The target is the transcription negative regulator ChrR from Pseudomonadota.

Target sequence: MTEGKSWDVDLDAALTPNGRDWQPFREGIEVSWIYRAENGGSSAAFLRYAPGATVPRHRHAGYEHILILNGSQIDDNGVHGAGTMMVSPPGTGHAVVSEEGCVVLAVWEKPVEFL

Starting binder sequence: SAEERLRAALRNLEREYRKVADKLPEEREEFEEVFRTRDLSRRTYRRLFRAVKRLLQSPDATPQEKRDYADLGVALAEAYRAARRDRAARARAQ

Predicted complex (target, then binder):
Amino acid sequence: MTEGKSWDVDLDAALTPNGRDWQPFREGIEVSWIYRAENGGSSAAFLRYAPGATVPRHRHAGYEHILILNGSQIDDNGVHGAGTMMVSPPGTGHAVVSEEGCVVLAVWEKPVEFL
Amino acid sequence: SAEERLRAALRNLEREYRKVADKLPEEREEFEEVFRTRDLSRRTYRRLFRAVKRLLQSPDATPQEKRDYADLGVALAEAYRAARRDRAARARAQ
Repeated sequence: MTEGKSWDVDLDAALTPNGRDWQPFREGIEVSWIYRAENGGSSAAFLRYAPGATVPRHRHAGYEHILILNGSQIDDNGVHGAGTMMVSPPGTGHAVVSEEGCVVLAVWEKPVEFL
Repeated sequence: SAEERLRAALRNLEREYRKVADKLPEEREEFEEVFRTRDLSRRTYRRLFRAVKRLLQSPDATPQEKRDYADLGVALAEAYRAARRDRAARARAQ
């Protein structure tokens, strides 16, 4: 639960190896939460993909915004590099690989649903 | 075991490859060699992944084909990680 105060988030800290606290998210992927709603609400985090990390096919229950800060990902929609923001409306789904690894800023309106 | 996980990952990779094999005539021998030898080197992985990216960038791919290409990319990456783990496990046993 947030304290109801605004705060800044330093994107460069996410690109510094120990600039944030990282914890396991799934195989090959670490997370550093910006905020995390407790009851299926909105969340935001940095995700750090090791080379070759994957996310199995999943569906978006709400909007998902992914800004690639460095590296790249591929998914159903193509090859996405640094500086791209990928926007996924509710009901869309994809499978993801980061061949070289990447760091992204992710914002979820609702938690994703794995298939 | 690492070997059992590699075999499972390669079976999955083969299933995904067969869905789109007709789009990969130039890569057929490399895929078949991976399945036969049960090994996936970094060099072969990079070449095959490049082919997946080429398919994903095709302007004529249908939505179903794009899903199949992305799934192939996932299966390929997972097989490579499994192959690396298997090689590491065998090296420790020697």

All structures and effects on binding described here come from computation rather than measurement.

The first mutant changes the binder's alanine 70 to arginine. Ala70, in helix 4, rests against the target's loop residues Asp75 and Asp76. The edit is predicted to weaken binding greatly, and the starting design remains the parent. No reliable bound arrangement emerges. Although arginine complements the charge of the aspartates, it probably needs more room than this site offers.

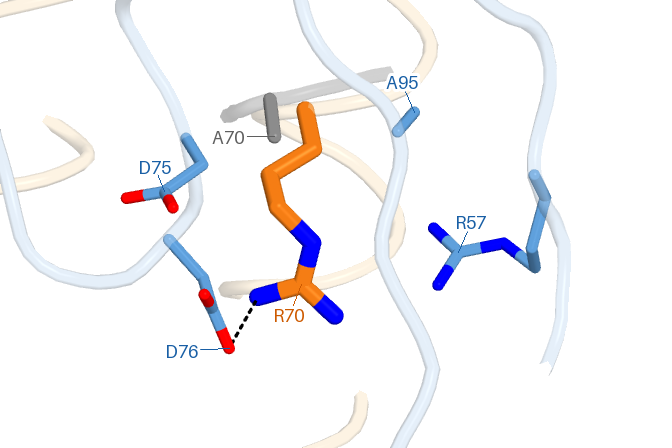
Alanine 70 to arginine beside the target's Arg57, Asp75, Asp76 and Ala95, with the old side chain gray, the new one orange and target residues blue. In every panel, a dashed line is a polar contact in that particular model; only those that persist from model to model count as bonds in the text.

The next mutant combines lysine 19 to alanine with lysine 66 to arginine. Lys19, in helix 1, has no lasting contact with the target, while Lys66, in helix 4, grazes the target's Asp76. Predicted binding is essentially unchanged, and neither edit is kept. Ala19 makes no stable contact either, and Arg66 keeps both the positive charge and the marginal approach to Asp76, which may explain the indifference.

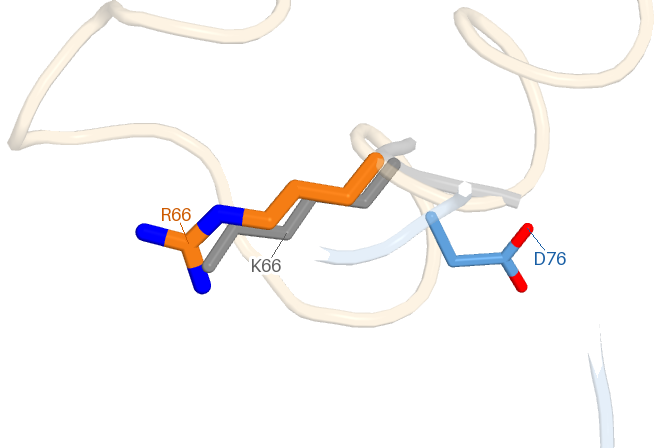
Lysine 66 to arginine near the target's Asp76.

Alanine 77 to leucine alters a helix 4 residue that lies against Gly52 in a target strand. This edit is predicted to weaken binding severely and is dropped. The complex has no dependable placement. Since glycine has no side chain, Ala77 sits close to the target's backbone, where a branched leucine is likely to crowd the two surfaces apart.

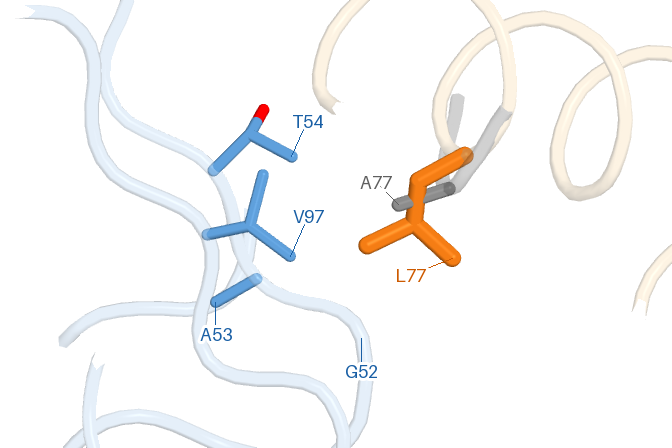
Alanine 77 to leucine beside the target's Gly52, Ala53, Thr54 and Val97.

In helix 3, leucine 56 to histidine replaces a side chain that contacts the target's Ile74 and Asp76. A large loss of binding is predicted, so Leu56 stays. The mutant cannot be positioned on the target with confidence. A flat, polar ring is plausibly a poor substitute for an aliphatic side chain fitted against isoleucine.

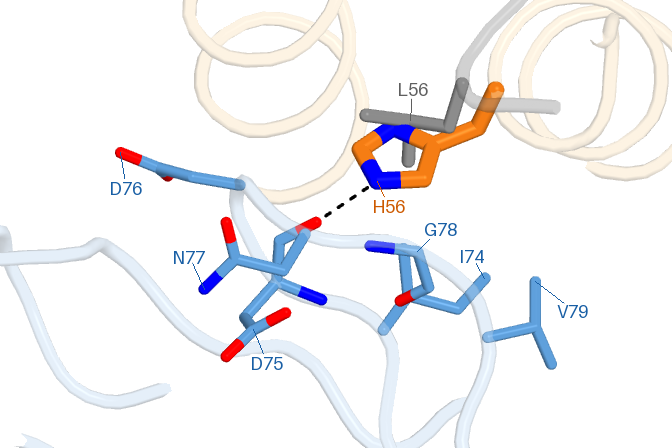
Leucine 56 to histidine beside the target's stretch from Ile74 to Val79.

Valine 74 to alanine is then paired with alanine 77 to glutamate. The binder's Val74, in helix 4, nestles against the target's Thr54, Ala95 and Val97, and Ala77 meets Gly52. Together the edits are predicted to weaken binding sharply, and both are discarded. The bound arrangement is again uncertain. One edit removes nonpolar bulk and the other puts a charge in a tight space, so either could be responsible.

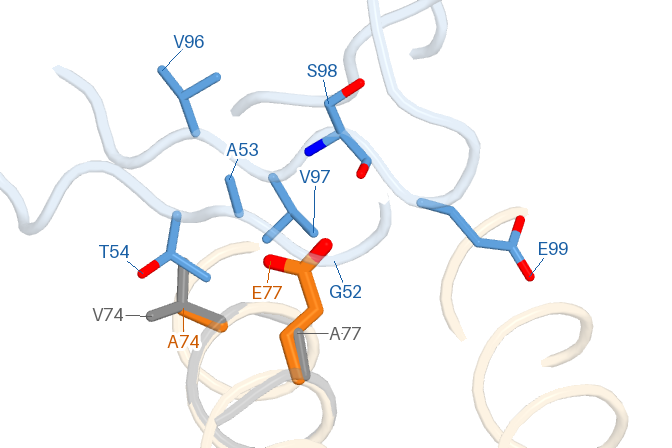
Valine 74 to alanine and alanine 77 to glutamate, overlaid on the parent's pose near the target's Gly52, Thr54, Val96 and Val97.

Another mutant joins leucine 56 to phenylalanine with alanine 77 to glutamate. In the parent, Leu56 contacts the target's Ile74 and Asp76, and Ala77 its Gly52. Predicted binding is far weaker, and the parent stands. No trustworthy complex is obtained. Every mutant so far with a larger residue at 77 has behaved this way, which suggests crowding there and leaves the effect of phenylalanine unresolved.

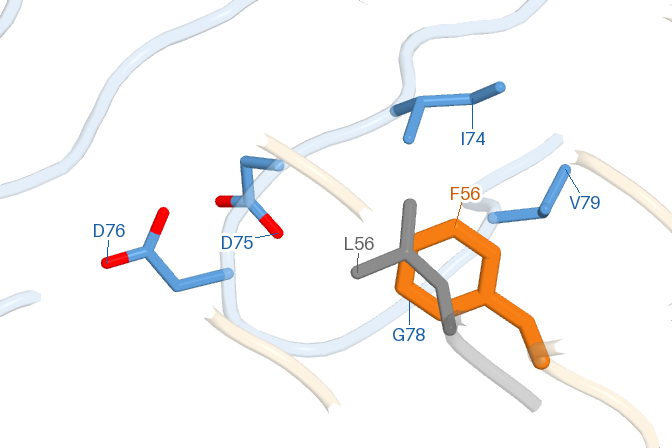
Leucine 56 to phenylalanine beside the target's Ile74, Asp76, Gly78 and Val79.

Glutamate 26 to arginine, in helix 2, comes with alanine 51 to glycine, in helix 3. Neither original residue holds a contact with the target. The pair is predicted to strengthen binding, and this mutant becomes the parent. The new residues also stay clear of the target, but the binder's Tyr45 gains a hydrogen bond to the backbone of the target's Glu99. A small shift in the helices is possible, although the contacts reveal neither the cause nor which edit matters.

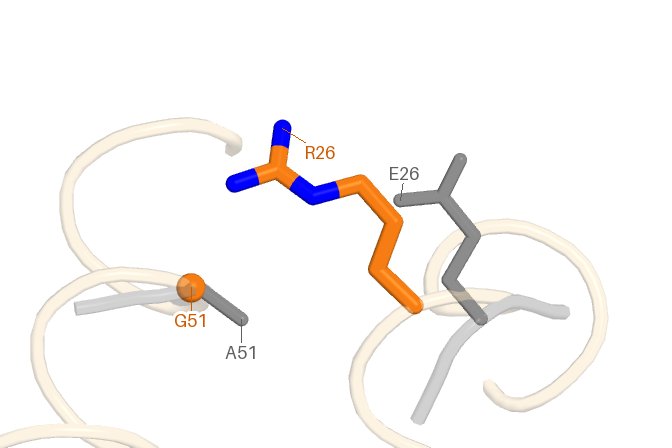
Glutamate 26 to arginine and alanine 51 to glycine, with no target residue near enough to be drawn.

Glycine 73 to leucine adds a side chain in helix 4, where Gly73 only brushes the target's Val97. The edit is predicted to strengthen binding and is carried into a new parent. Leu73 lightly touches the target's Ile74 and Val97. The binder's Val74, Glu78 and Arg81 gain close contact with the target's Val96, Thr54 and Glu27, respectively, while Tyr45 lets go of the target's Glu99 and Lys53 of its Val79. Leucine favors a helix more than glycine does and suits these nonpolar neighbors, so it may steady helix 4 and adjust how it sits.

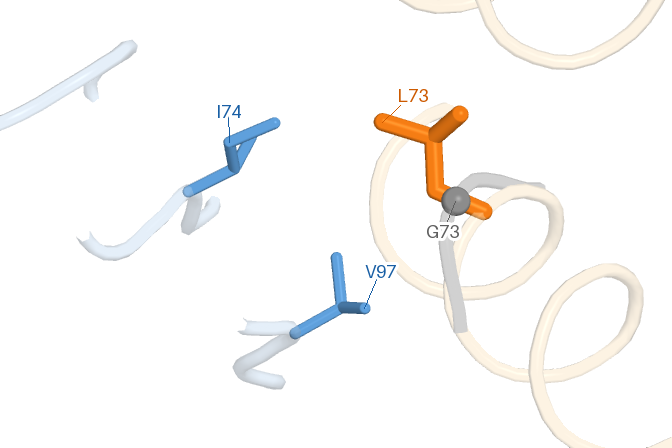
Glycine 73 to leucine near the target's Ile74 and Val97.

Aspartate 71 to leucine changes a helix 4 residue that forms a salt bridge with Arg57 in a target loop. Binding is predicted to weaken, and Asp71 is retained. Leu71 only skims the target's Arg57 and Ala95, and the backbone hydrogen bond from the binder's Arg67 to Arg57 also disappears. Added contacts with the target's Ile74, Asp75 and Asp76 apparently cannot make up for stripping the arginine of these polar partners.

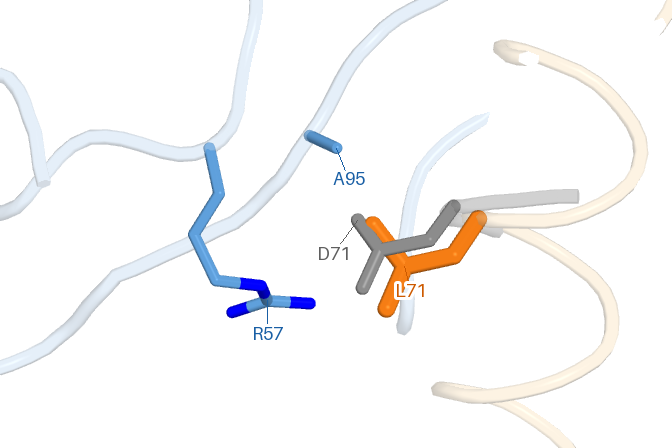
Aspartate 71 to leucine beside the target's Arg57 and Ala95.

The following mutant carries arginine 43 to glutamate and arginine 85 to lysine. Arg43, in helix 3, makes no consistent target contact, whereas Arg85, in helix 4, forms a salt bridge with the target's loop residue Glu27. The edits are predicted to leave binding about the same and are not kept. Glu43 remains out of contact and Lys85 preserves the salt bridge, so the interface chemistry hardly differs.

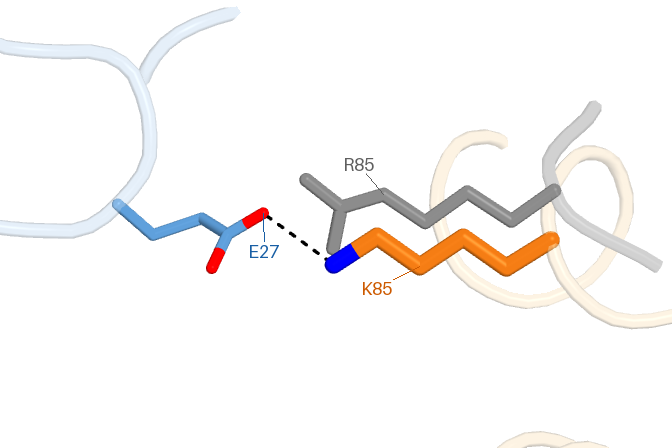
Arginine 85 to lysine beside the target's Glu27.

Arginine 85 to lysine is next made alone, at the residue that pairs with the target's Glu27. No appreciable change in binding is predicted, and the parent keeps Arg85. Lysine again forms the bridge. The two positive side chains appear interchangeable here, and the previous result is unlikely to conceal opposing effects.

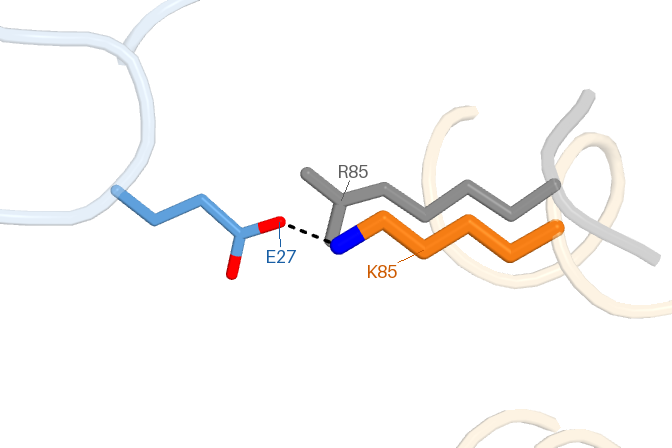
The single edit arginine 85 to lysine beside the target's Glu27.

Arginine 43 to glutamate now accompanies lysine 66 to arginine. Arg43 has no settled target partner, and Lys66 just reaches the target's Asp76. Predicted binding holds level, so the parent is unchanged. Glu43 stays clear of the target, Arg66 hydrogen-bonds to the backbone of Asp76, and the binder's Leu56 gains contact with the target's Ile74. A hydrogen bond at the rim may add little because water can satisfy the same groups.

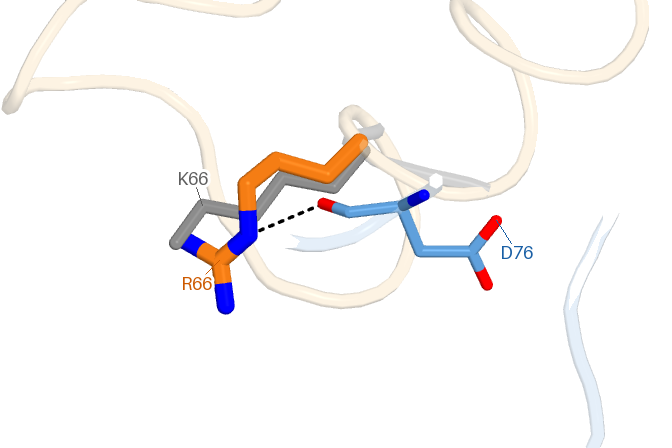
Lysine 66 to arginine beside the target's Asp76.

Leucine 73 to glycine is combined with glutamate 78 to isoleucine, both in helix 4. Leu73 lightly contacts the target's Ile74 and Val97, while Glu78 lies against the target's Thr54 and hydrogen-bonds to it. This mutant is predicted to weaken binding greatly and is set aside. Gly73 only brushes Val97, and Ile78 has scant contact with Thr54 and no hydrogen bond. The binder's Tyr45 and Lys53 recover their earlier contacts, while its Val74 leaves the target's Val96. The loss exceeds the earlier gain from Leu73, suggesting that removing the polar partner of Thr54 carries its own cost.

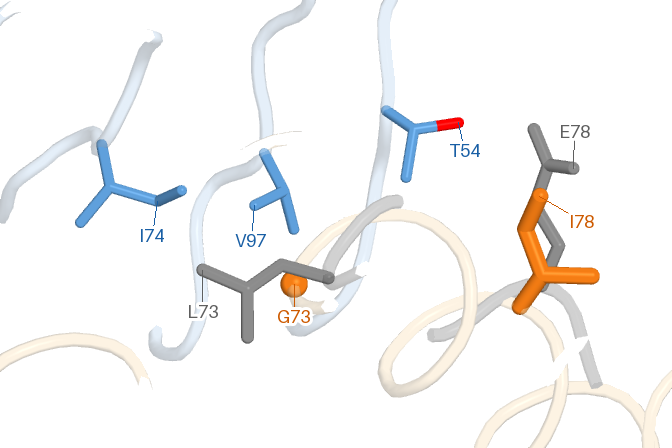
Leucine 73 to glycine and glutamate 78 to isoleucine near the target's Thr54, Ile74 and Val97.

Arginine 5 to glutamate reverses a charge in helix 1, at a residue with no regular target contact. The predicted effect on binding is negligible, and the edit is not adopted. Glu5 likewise finds no partner on the target, which probably explains why its charge matters so little.

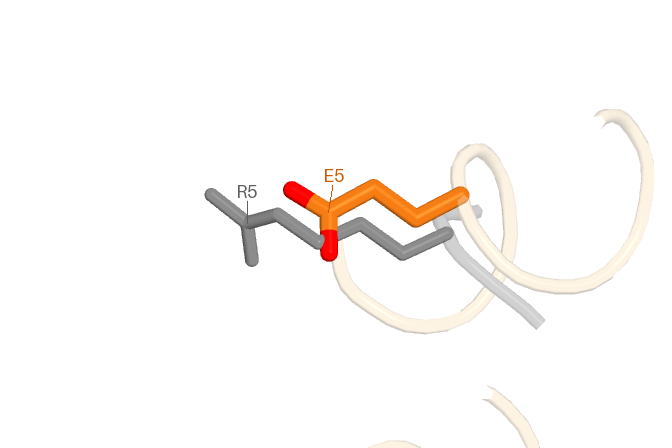
Arginine 5 to glutamate, with no target residue near enough to be drawn.

Arginine 67 to leucine and alanine 70 to serine both fall in helix 4. Arg67 lies along the target's Arg57 and makes a backbone hydrogen bond to it, and Ala70 sits against the target's Asp76. The combination is predicted to weaken binding, and neither edit is retained. Leu67 contacts Asp76 instead of Arg57, while Ser70 fits against Asp75 and Asp76. The lost hold on Arg57 is a plausible cause, echoing the edit at Asp71, but serine may also contribute.

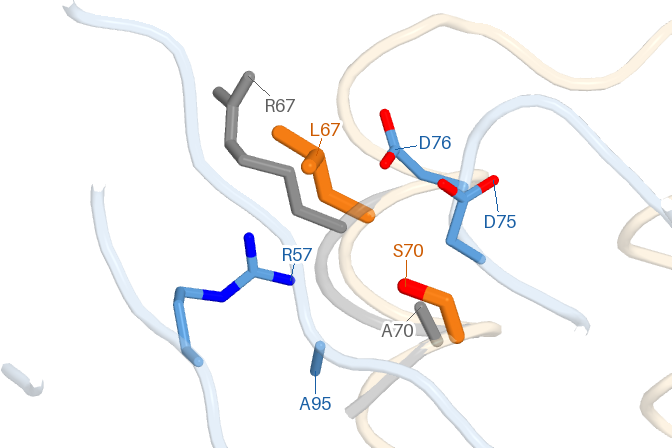
Arginine 67 to leucine and alanine 70 to serine beside the target's Arg57, Asp75, Asp76 and Ala95.

Phenylalanine 49 to arginine is made together with valine 74 to alanine. Phe49, in helix 3, covers the target's Ile74, Val97 and Glu99, and the binder's Val74 sits against the target's Thr54, Ala95 and Val96. Predicted binding falls steeply, leaving the parent in place. Arg49 retains only Glu99, Ala74 makes glancing contacts, and the binder's Gln57 loses the target's Val79. Both edits withdraw nonpolar surface from the target's strands, a likely cause that cannot be apportioned between them.

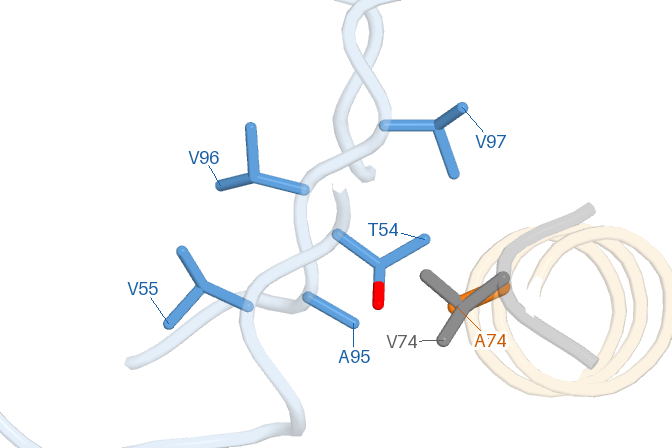
Valine 74 to alanine beside the target's Thr54, Val55, Ala95, Val96 and Val97.

A further mutant has phenylalanine 49 to leucine and arginine 85 to tyrosine. Phe49 spans the target's Ile74, Val97 and Glu99, and Arg85 pairs with its Glu27. These edits are predicted to weaken binding and are not carried forward. Leu49 touches only Glu99, and Tyr85 has no stable contact. The binder's Gln57 again loses the target's Val79, although its Arg5 now bridges to Glu27 and its Val74 and Ala77 meet Val97. Leucine may lack the reach of the aromatic ring, but the pair does not isolate that effect.

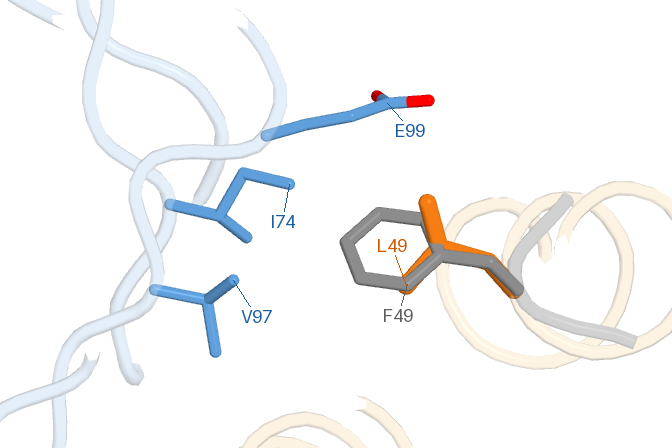
Phenylalanine 49 to leucine beside the target's Ile74, Val97 and Glu99.

Arginine 85 to alanine shortens the side chain that forms a salt bridge with the target's Glu27. Binding is predicted to stay much the same, and the parent is kept. Ala85 makes no lasting contact, so the bridge appears dispensable, perhaps because the binder's Arg81 also pairs with Glu27. This points toward Leu49 as the liability in the preceding mutant, although tyrosine at 85 is untested alone.

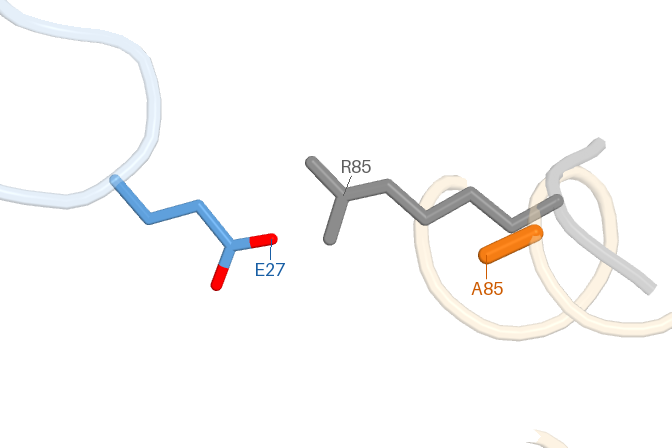
Arginine 85 to alanine near the target's Glu27.

The best design overall carries glutamate 26 to arginine, alanine 51 to glycine and glycine 73 to leucine. It is predicted to bind far more strongly than the starting design, with a confidently modelled interface.

Final binder sequence: SAEERLRAALRNLEREYRKVADKLPREREEFEEVFRTRDLSRRTYRRLFRGVKRLLQSPDATPQEKRDYADLLVALAEAYRAARRDRAARARAQ

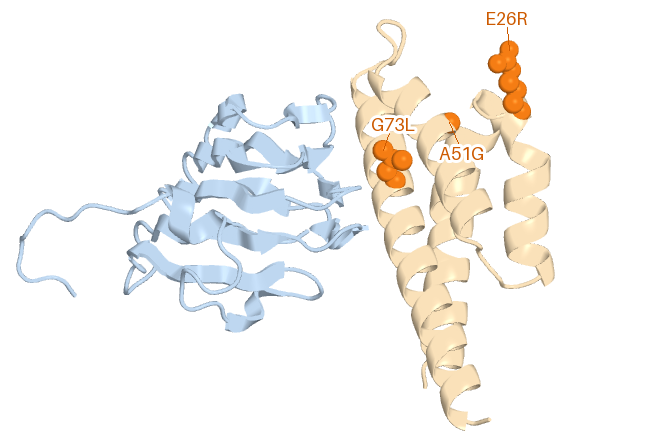
The final complex, with the target pale blue, the binder pale orange and side chains that differ from the start shown as orange spheres.

For this target, the predictions favor nonpolar side chains on helices 3 and 4 that cover the strand residues Ile74, Val96 and Val97. On the binder, that means an aromatic ring at 49, valine at 74 and leucine rather than glycine at 73, although the evidence for 49 and 74 comes from paired edits. Leucine is also preferred to histidine at 56, which in the final design lies against the target's Asp76 and Gly78. Positions 70 and 77, close to the target's Asp76 and Gly52, appear to need small side chains such as alanine.

Around this patch, the predictions favor matched polar partners: the binder's Asp71 and probably Arg67 for the target's Arg57, and probably Glu78 for its Thr54. The final model also pairs the binder's Lys53 with the target's Glu99 and its Arg81 with Glu27, though neither is tested by an edit. The binder's positions 5, 19, 43, 66 and 85 appear tolerant, and Arg26 with Gly51 is favored for reasons the contacts leave open. The edits to avoid are those that add bulk or charge at 70 or 77, reduce nonpolar coverage of the strands, or put hydrophobic residues in place of the polar partners of the target's Arg57 and Thr54.